Target, the DUF3892 domain-containing protein from Caloramator: MLKIVKVLRDNEGKIISYELNSGEIVSQSEAAQMVKEGKIKGAILGVDEYGHPAIHSVLGSNRFDDVENLPEV

Starting antibody Fv, heavy (HC) and light (LC) chains each numbered sequentially: VH: QVQLQESGPGLVAPSQSLSITCTVSGFSLTDFGVNWVRQPPGKGLEWLGMINWDGNTYYNSALKSRLSISKDNSKSQVFLKMNSLHTDDTARYYCARDLNYALDYWGQGTTLTVSS VL: DIVLTQSPASLSASVGETVTITCRASGNLGFAVAWYQQKQGKSPQLLVYSIYYLADGVPSRFSGSGSGTQYSLKINSLQPEDFGSYYCQHGDDTSLTFGGGTKLEIK

Computed backbone of the complex, before any changes:
Amino acid sequence: MLKIVKVLRDNEGKIISYELNSGEIVSQSEAAQMVKEGKIKGAILGVDEYGHPAIHSVLGSNRFDDVENLPEV
Amino acid sequence: QVQLQESGPGLVAPSQSLSITCTVSGFSLTDFGVNWVRQPPGKGLEWLGMINWDGNTYYNSALKSRLSISKDNSKSQVFLKMNSLHTDDTARYYCARDLNYALDYWGQGTTLTVSS
Amino acid sequence: DIVLTQSPASLSASVGETVTITCRASGNLGFAVAWYQQKQGKSPQLLVYSIYYLADGVPSRFSGSGSGTQYSLKINSLQPEDFGSYYCQHGDDTSLTFGGGTKLEIK
Repeated sequence: MLKIVKVLRDNEGKIISYELNSGEIVSQSEAAQMVKEGKIKGAILGVDEYGHPAIHSVLGSNRFDDVENLPEV
Repeated sequence: QVQLQESGPGLVAPSQSLSITCTVSGFSLTDFGVNWVRQPPGKGLEWLGMINWDGNTYYNSALKSRLSISKDNSKSQVFLKMNSLHTDDTARYYCARDLNYALDYWGQGTTLTVSS
Repeated sequence: DIVLTQSPASLSASVGETVTITCRASGNLGFAVAWYQQKQGKSPQLLVYSIYYLADGVPSRFSGSGSGTQYSLKINSLQPEDFGSYYCQHGDDTSLTFGGGTKLEIK
């Protein structure tokens, strides 16, 4: 099953793309669609500080990788 | 089309065991978890437990000692077993597909009556 | 374990009114908050997932909001088909819980 392992942020710290455990890099919109379809596990759809779709981990568990705390590429 | 359908015994005596089967179609049990939820007549929804896509199971802590959930991925079936039934276990029993911690598709439910 | 306290337990409103149903959590929640509609004699149906997002086919008069320990479902311009029961729900990798429900009656 696919999981998010790394994030890419812009100069303002906004997440713009993700690296999957397969090695594939996907855009924000591609990742959001994959989460909606259940293709990516351990993540849920939420919003960023600007109100746009963003991907988040389940709150309150470090056993599930927190997407906001993943290393940048 | 995603569908879930529950099948159970309808009427069971106290102290006996319940077995309900959830048959799914339109998705693979290796891609999605399935949750069990019950609803006593005129009351709210109570989560019983789940089996995830990887086969791990999790249960309502108040009921854990009496519950067992398993599945057969090749038959597209999920099984709920509940031991030591009480009249308070009378309810409609649902299975529902888990999509990212929400239940996006539900079966129509099957009624269990526990009566002496 | 997270406990969800839903209010009001019942509510009557007229067609065209706006109503708000509240779900309060015993601890901070993340985005895994959903709302369900259950019409009498039917299975629950997902309305809202991840706090804000409408499930497919749900009219835009429904909206979800909230953060921390308090979450709401709002129904603008209430329609006759909206009566029934509403449940909030939270889940994580190991557990899932429902609020106690709100019965909405249309005057």

Nothing here is measured; all structures and outcomes are computed predictions.

Taken as a whole, the HC F32Y, LC Y49K variant is predicted to bind far less tightly than the starting baseline. HC Phe32, in CDR-H1, rests against target Gly38, while framework residue LC Tyr49 grazes target Lys36 and Leu45. The variant cannot be placed reliably, so repulsion between the lysines is only a guess.

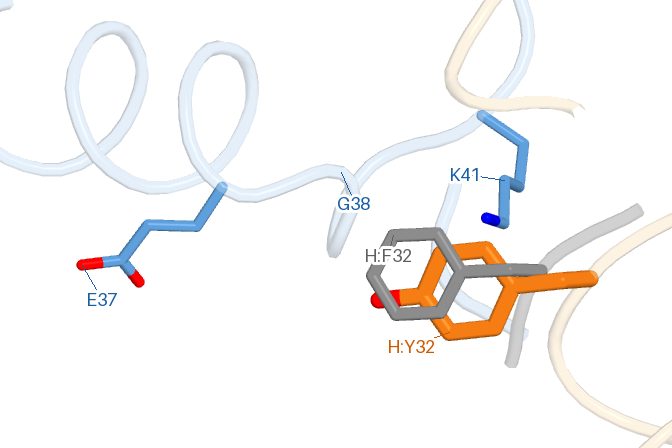
HC F32Y near target Glu37, Gly38 and Lys41, with the old side chain gray, the new orange and the target blue. Each close-up shows one of several predicted models, with close polar atoms joined by dashes; some don't hold up in repeat predictions, and the text doesn't count them.

Here HC L99E, LC L29I and LC Y53P sharply lower predicted binding. In the baseline, HC Leu99 skims target Val35 through Gly38, LC Leu29 makes no lasting contact, and LC Tyr53 covers target Leu45 and Gly46, hydrogen-bonding to the latter's backbone. Proline would remove that ring and might distort CDR-L2, but no dependable pose emerges.

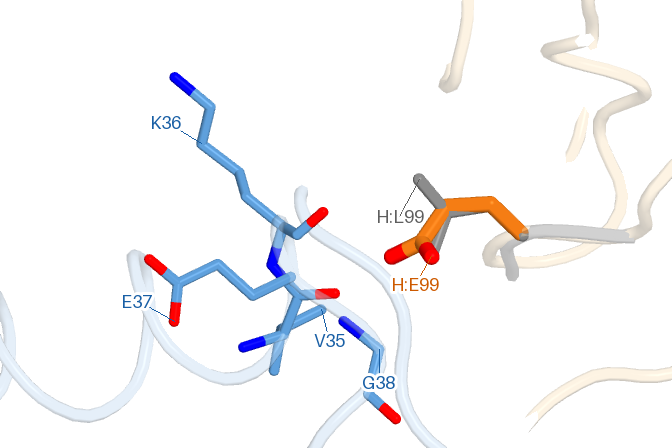
HC L99E, overlaid on the earlier pose, beside target Val35 through Gly38.

LC F31L and S50I versus the baseline: much weaker, by prediction. LC Phe31 lies across target Ile44, Gly46, Val47 and His56, and LC Ser50 hydrogen-bonds to the target Leu45 backbone. The variant's placement is uncertain, but losing a flat ring and a small hydroxyl side chain plausibly spoils the fit against these strands.

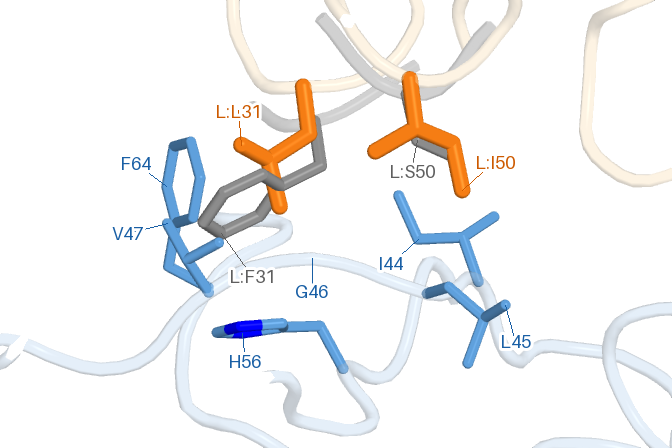
LC F31L and S50I with target Ile44 through Val47 and His56.

The thing to know about HC D98E with L99I is that the pair weakens the modelled interaction. In CDR-H3, position 98 stays clear of the target, while HC Ile99 presses against target Lys36, Glu37 and Gly38, which leucine only brushes. These contacts do not explain the decline.

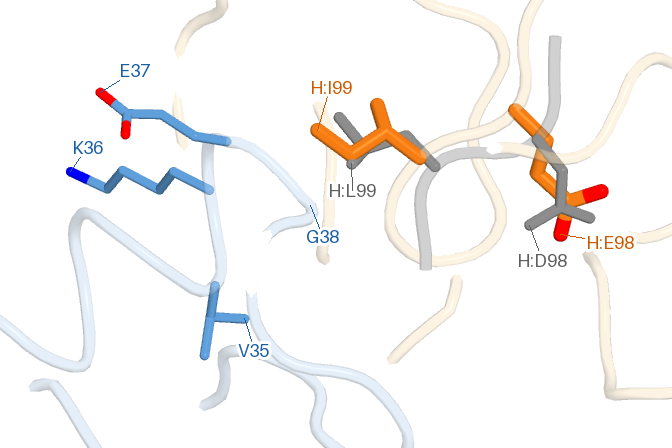
HC L99I and D98E near target Val35 through Gly38.

With LC N28L and G91P installed, the Fv is expected to be an inferior binder. LC Asn28 has no stable target contact, and LC Gly91 just reaches target Val58. Proline could restrict the CDR-L3 backbone, though the new pose is too uncertain to tell.

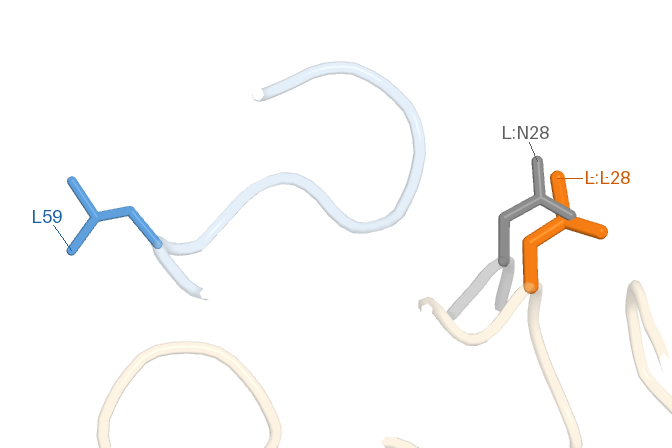
LC N28L with target Leu59.

Taken together, HC D98E and LC Y53F are predicted to give tighter binding than the baseline. LC Phe53 gives up the hydrogen bond to target Gly46 but extends its packing from target Leu45 and Gly46 to Val47 and Pro53, a nonpolar patch that plausibly suits a plain ring. HC Glu98 still has no partner, and HC Asn100 shifts its hydrogen bond from the backbone of target Val35 to that of Lys36. Both mutations enter the baseline.

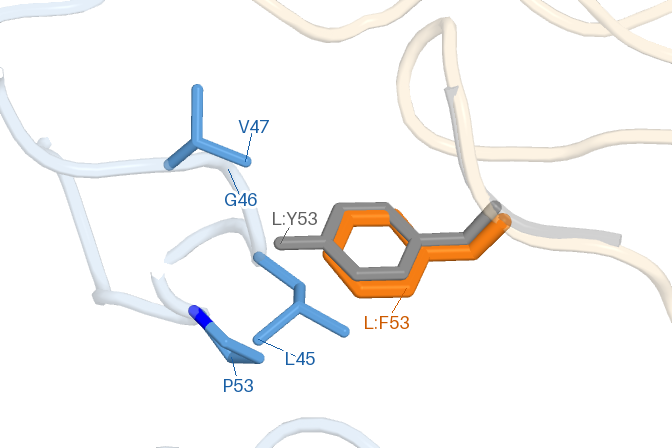
LC Y53F with target Leu45, Gly46, Val47 and Pro53.

Here HC Y101I, LC F31Y and LC G91F raise computed binding. HC Ile101 keeps target Ile44 and Val58 and adds Phe64. LC Tyr31 trades contact with target Ile44 for a hydrogen bond to the Val47 backbone. LC Phe91 reaches target Val58, Ser61, Arg63 and Phe64, where glycine offers no side chain.

Target Arg63 also settles against HC Met50 and Tyr58 and forms a salt bridge with the previously idle HC Glu98. Engaging this target loop probably drives the gain, though no single mutation can be credited. All three carry forward.

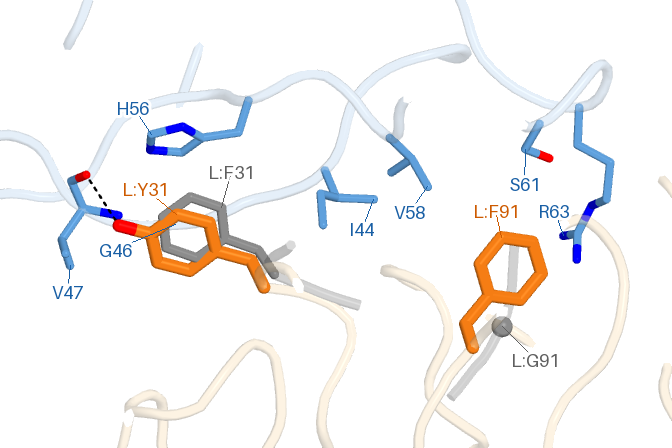
LC F31Y and G91F with target Val47, His56, Val58, Ser61 and Arg63.

LC F91N and T94S versus the baseline: weaker in the model. LC Asn91 hydrogen-bonds to target Arg63 but surrenders the ring's packing, and LC Ser94 loses threonine's faint touch on the same loop. Target Val58 also slips from HC Ile101. The new polar contact seems a poor exchange for nonpolar coverage.

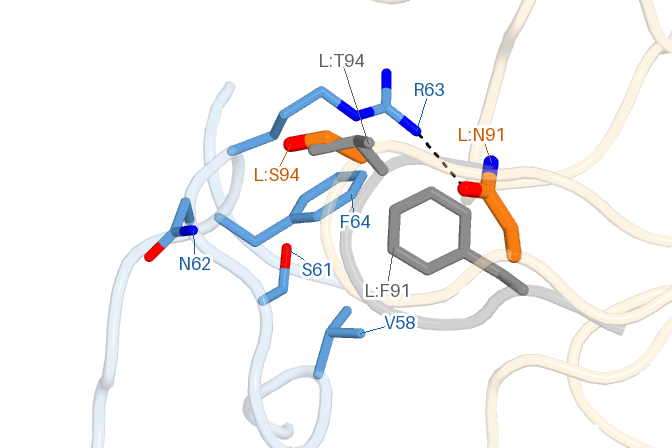
LC F91N and T94S with target Val58 and Ser61 through Phe64.

The thing to know about HC N52D with LC D93R is that this step strengthens the predicted interaction. In CDR-H2, HC Asp52 turns a glancing contact with target Arg63 into a salt bridge. LC Arg93 keeps the backbone hydrogen bond to target Ser61 and adds packing against Gly60. Either could contribute, and both join the baseline.

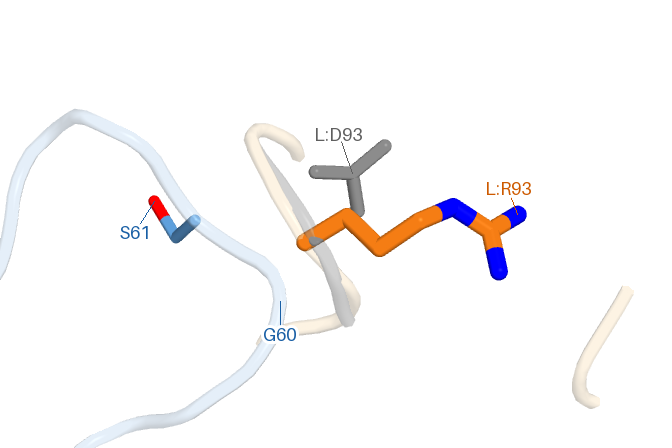
LC D93R with target Gly60 and Ser61.

With HC F32Y and LC Y31E installed, a poorer binder is expected. HC position 32 stays marginal. LC Glu31 holds only target His56, whereas the baseline tyrosine also covers target Ile44, Gly46 and Val47 and bonds to the Val47 backbone. A carboxylate likely suits this largely nonpolar surface badly.

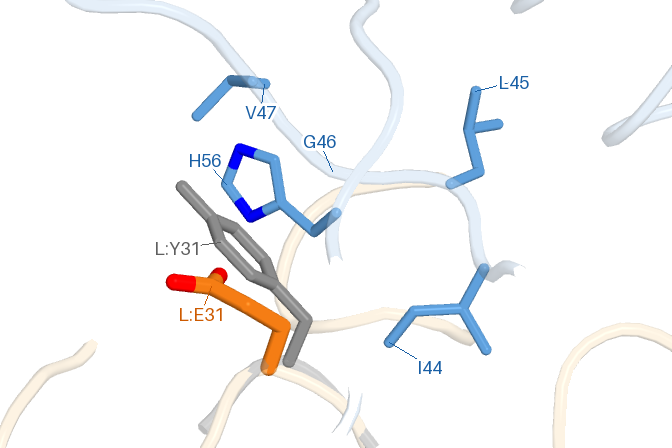
LC Y31E with target Ile44 through Val47 and His56.

The HC T30D, LC Y31Q variant is predicted to bind less tightly than the baseline. HC Asp30 loses a slight contact with target Met1, and HC Asn100 its bond to target Lys36. LC Gln31 preserves the hydrogen bond to target Val47 but packs only against His56, suggesting that the bond cannot replace the ring.

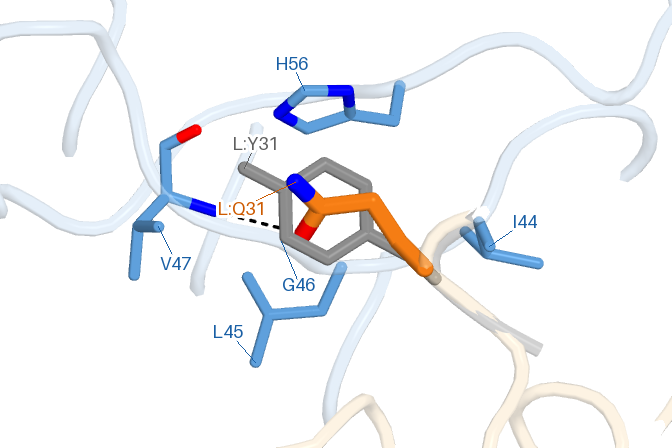
LC Y31Q with target Ile44 through Val47 and His56.

Here HC Y58R and I101F greatly lower modelled binding. HC Arg58 abandons tyrosine's contacts with target Asn62 and Arg63, and HC Phe101 keeps target Ile44 but loses Phe64. The salt bridges to target Arg63 vanish too. Added positive charge, extra bulk or both may dislodge the loop.

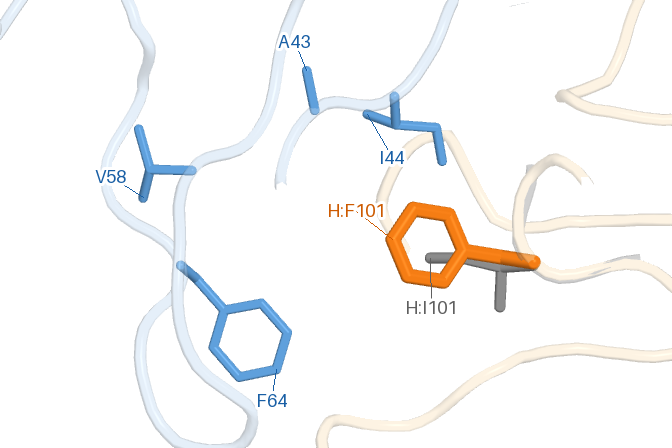
HC I101F with target Ala43, Ile44, Val58 and Phe64.

LC A32I and F91L versus the baseline: far weaker, as computed. LC Leu91 retains target Phe64 but not Val58 or Ser61. LC Ile32 now meets target Val58, while neighboring LC Tyr31 loses target Ile44 and LC Tyr49 loses target Leu45. Enlarging the alanine may wedge the light chain away from this strand.

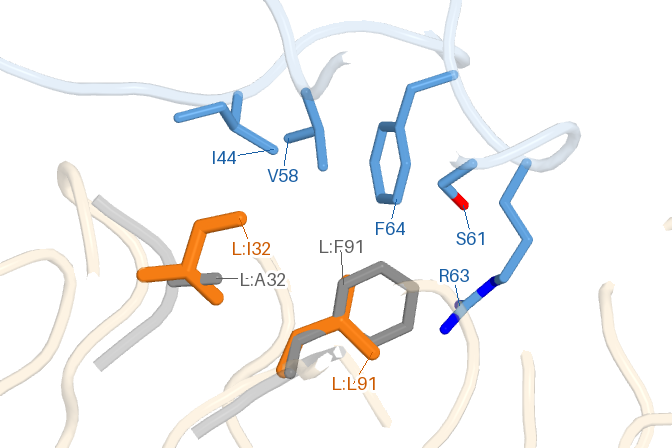
LC F91L and A32I with target Ile44, Val58, Ser61 and Phe64.

The point about HC D52N with L99I is that the pair severely weakens the predicted interaction. Restoring HC Asn52 removes its salt bridge to target Arg63, a likely cost. HC Ile99 leans on target Glu37 and Gly38, but its closer packing again accompanies a decline, so it may share the blame.

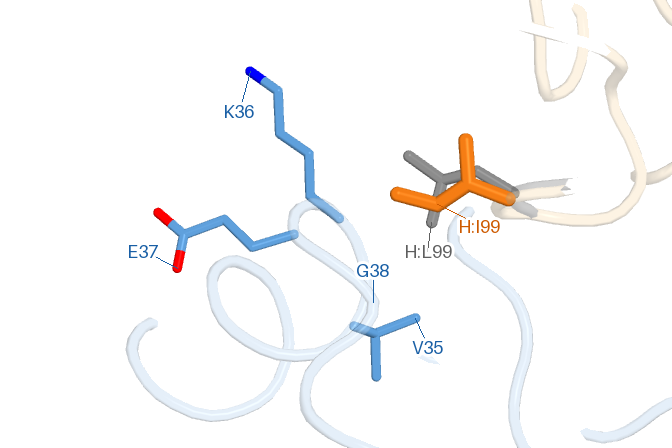
HC L99I with target Val35 through Gly38.

With LC A32L and R93Y installed, the Fv is expected to be a far inferior binder. Both new side chains meet target Phe64, and LC position 93 leaves target Gly60 and Ser61. The HC Asp52 salt bridge breaks and heavy-chain contacts around target Met1 and Lys41 rearrange, suggesting that the whole binder shifts.

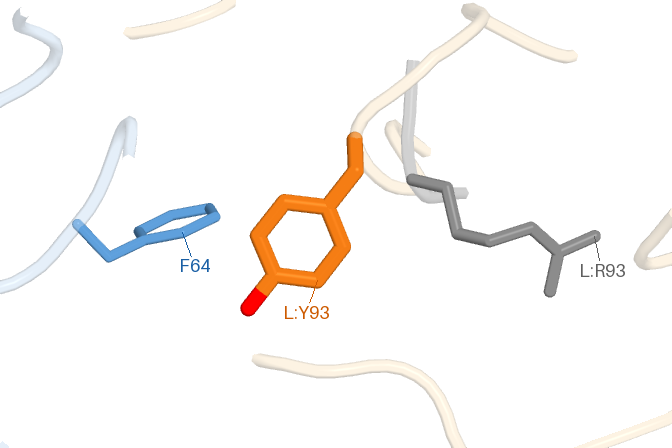
LC R93Y with target Phe64, the old binder overlaid on the new pose.

Taken together, HC M50I and L99E are predicted to loosen binding relative to the baseline. Branched HC Ile50 scarcely reaches target Arg63, which the longer methionine supports. HC Glu99 gains a hydrogen bond to the target Gly38 backbone, apparently too little when HC Tyr58 and Asn100 lose theirs to target Asn62 and Lys36.

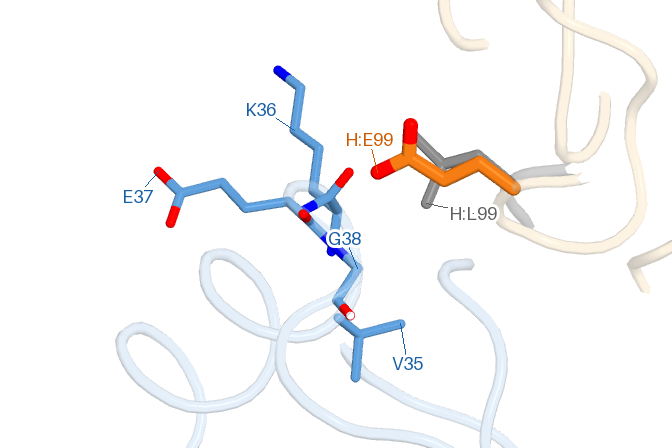
HC L99E with target Val35 through Gly38.

Here HC I101W, LC I51M and LC R93S steeply lower predicted binding. HC Trp101 adds target Gly42 and Ala43, bonding to the latter's backbone. LC position 51 stays out of contact, and LC Ser93 swaps target Gly60 and Ser61 for Phe64. Meanwhile HC Met50, Asp52 and Tyr58 lose interactions with target Asn62 or Arg63, which probably outweighs tryptophan's gains.

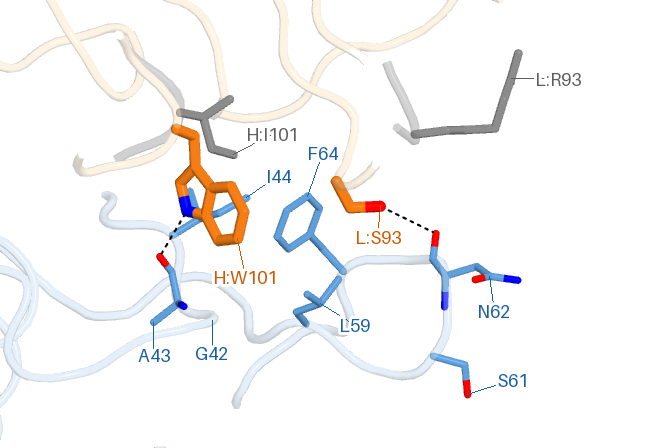
HC I101W and LC R93S with target Gly42 through Ile44, Ser61 and Phe64.

The best design is the baseline set at step nine, carrying HC N52D, D98E and Y101I with LC F31Y, Y53F, G91F and D93R. It is predicted to bind far better than the start, through a confidently modelled interface.

Final sequence: VH: QVQLQESGPGLVAPSQSLSITCTVSGFSLTDFGVNWVRQPPGKGLEWLGMIDWDGNTYYNSALKSRLSISKDNSKSQVFLKMNSLHTDDTARYYCARELNIALDYWGQGTTLTVSS VL: DIVLTQSPASLSASVGETVTITCRASGNLGYAVAWYQQKQGKSPQLLVYSIYFLADGVPSRFSGSGSGTQYSLKINSLQPEDFGSYYCQHFDRTSLTFGGGTKLEIK

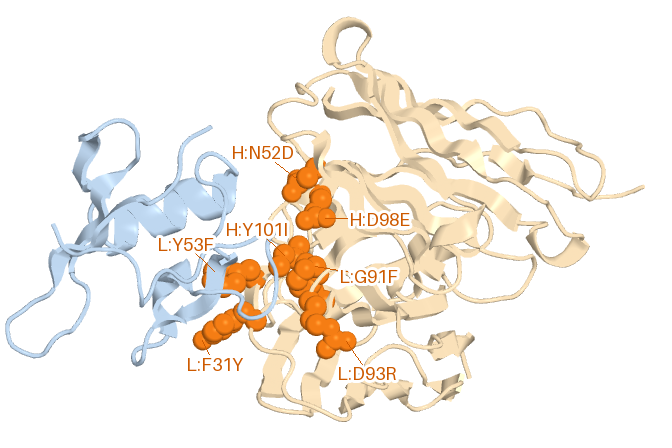
The final complex, target pale blue and binder pale orange, with side chains changed from the start as orange spheres.

The predictions favor a binder that covers the target's Ile44–Val47 strand while holding its Gly60–Phe64 loop. On the strand, they favor rings at LC Tyr31 and Phe53, with small neighbors at LC Ala32 and Ser50. At the loop, they favor acidic HC Asp52 and Glu98 paired with target Arg63, supported by HC Met50 and Tyr58. Aromatic LC Phe91 and compact, nonpolar HC Ile101 cover target Phe64, while LC Arg93 lies along target Gly60 and Ser61.

Because mutations come in groups, the cautions are inferences: avoid replacing the rings at LC 31, 53 and 91 with nonaromatic residues, enlarging LC Ala32 or HC Ile101, or changing HC Leu99 merely to add contact. Above all, the predictions disfavor new contacts that come at the expense of the salt bridges to target Arg63.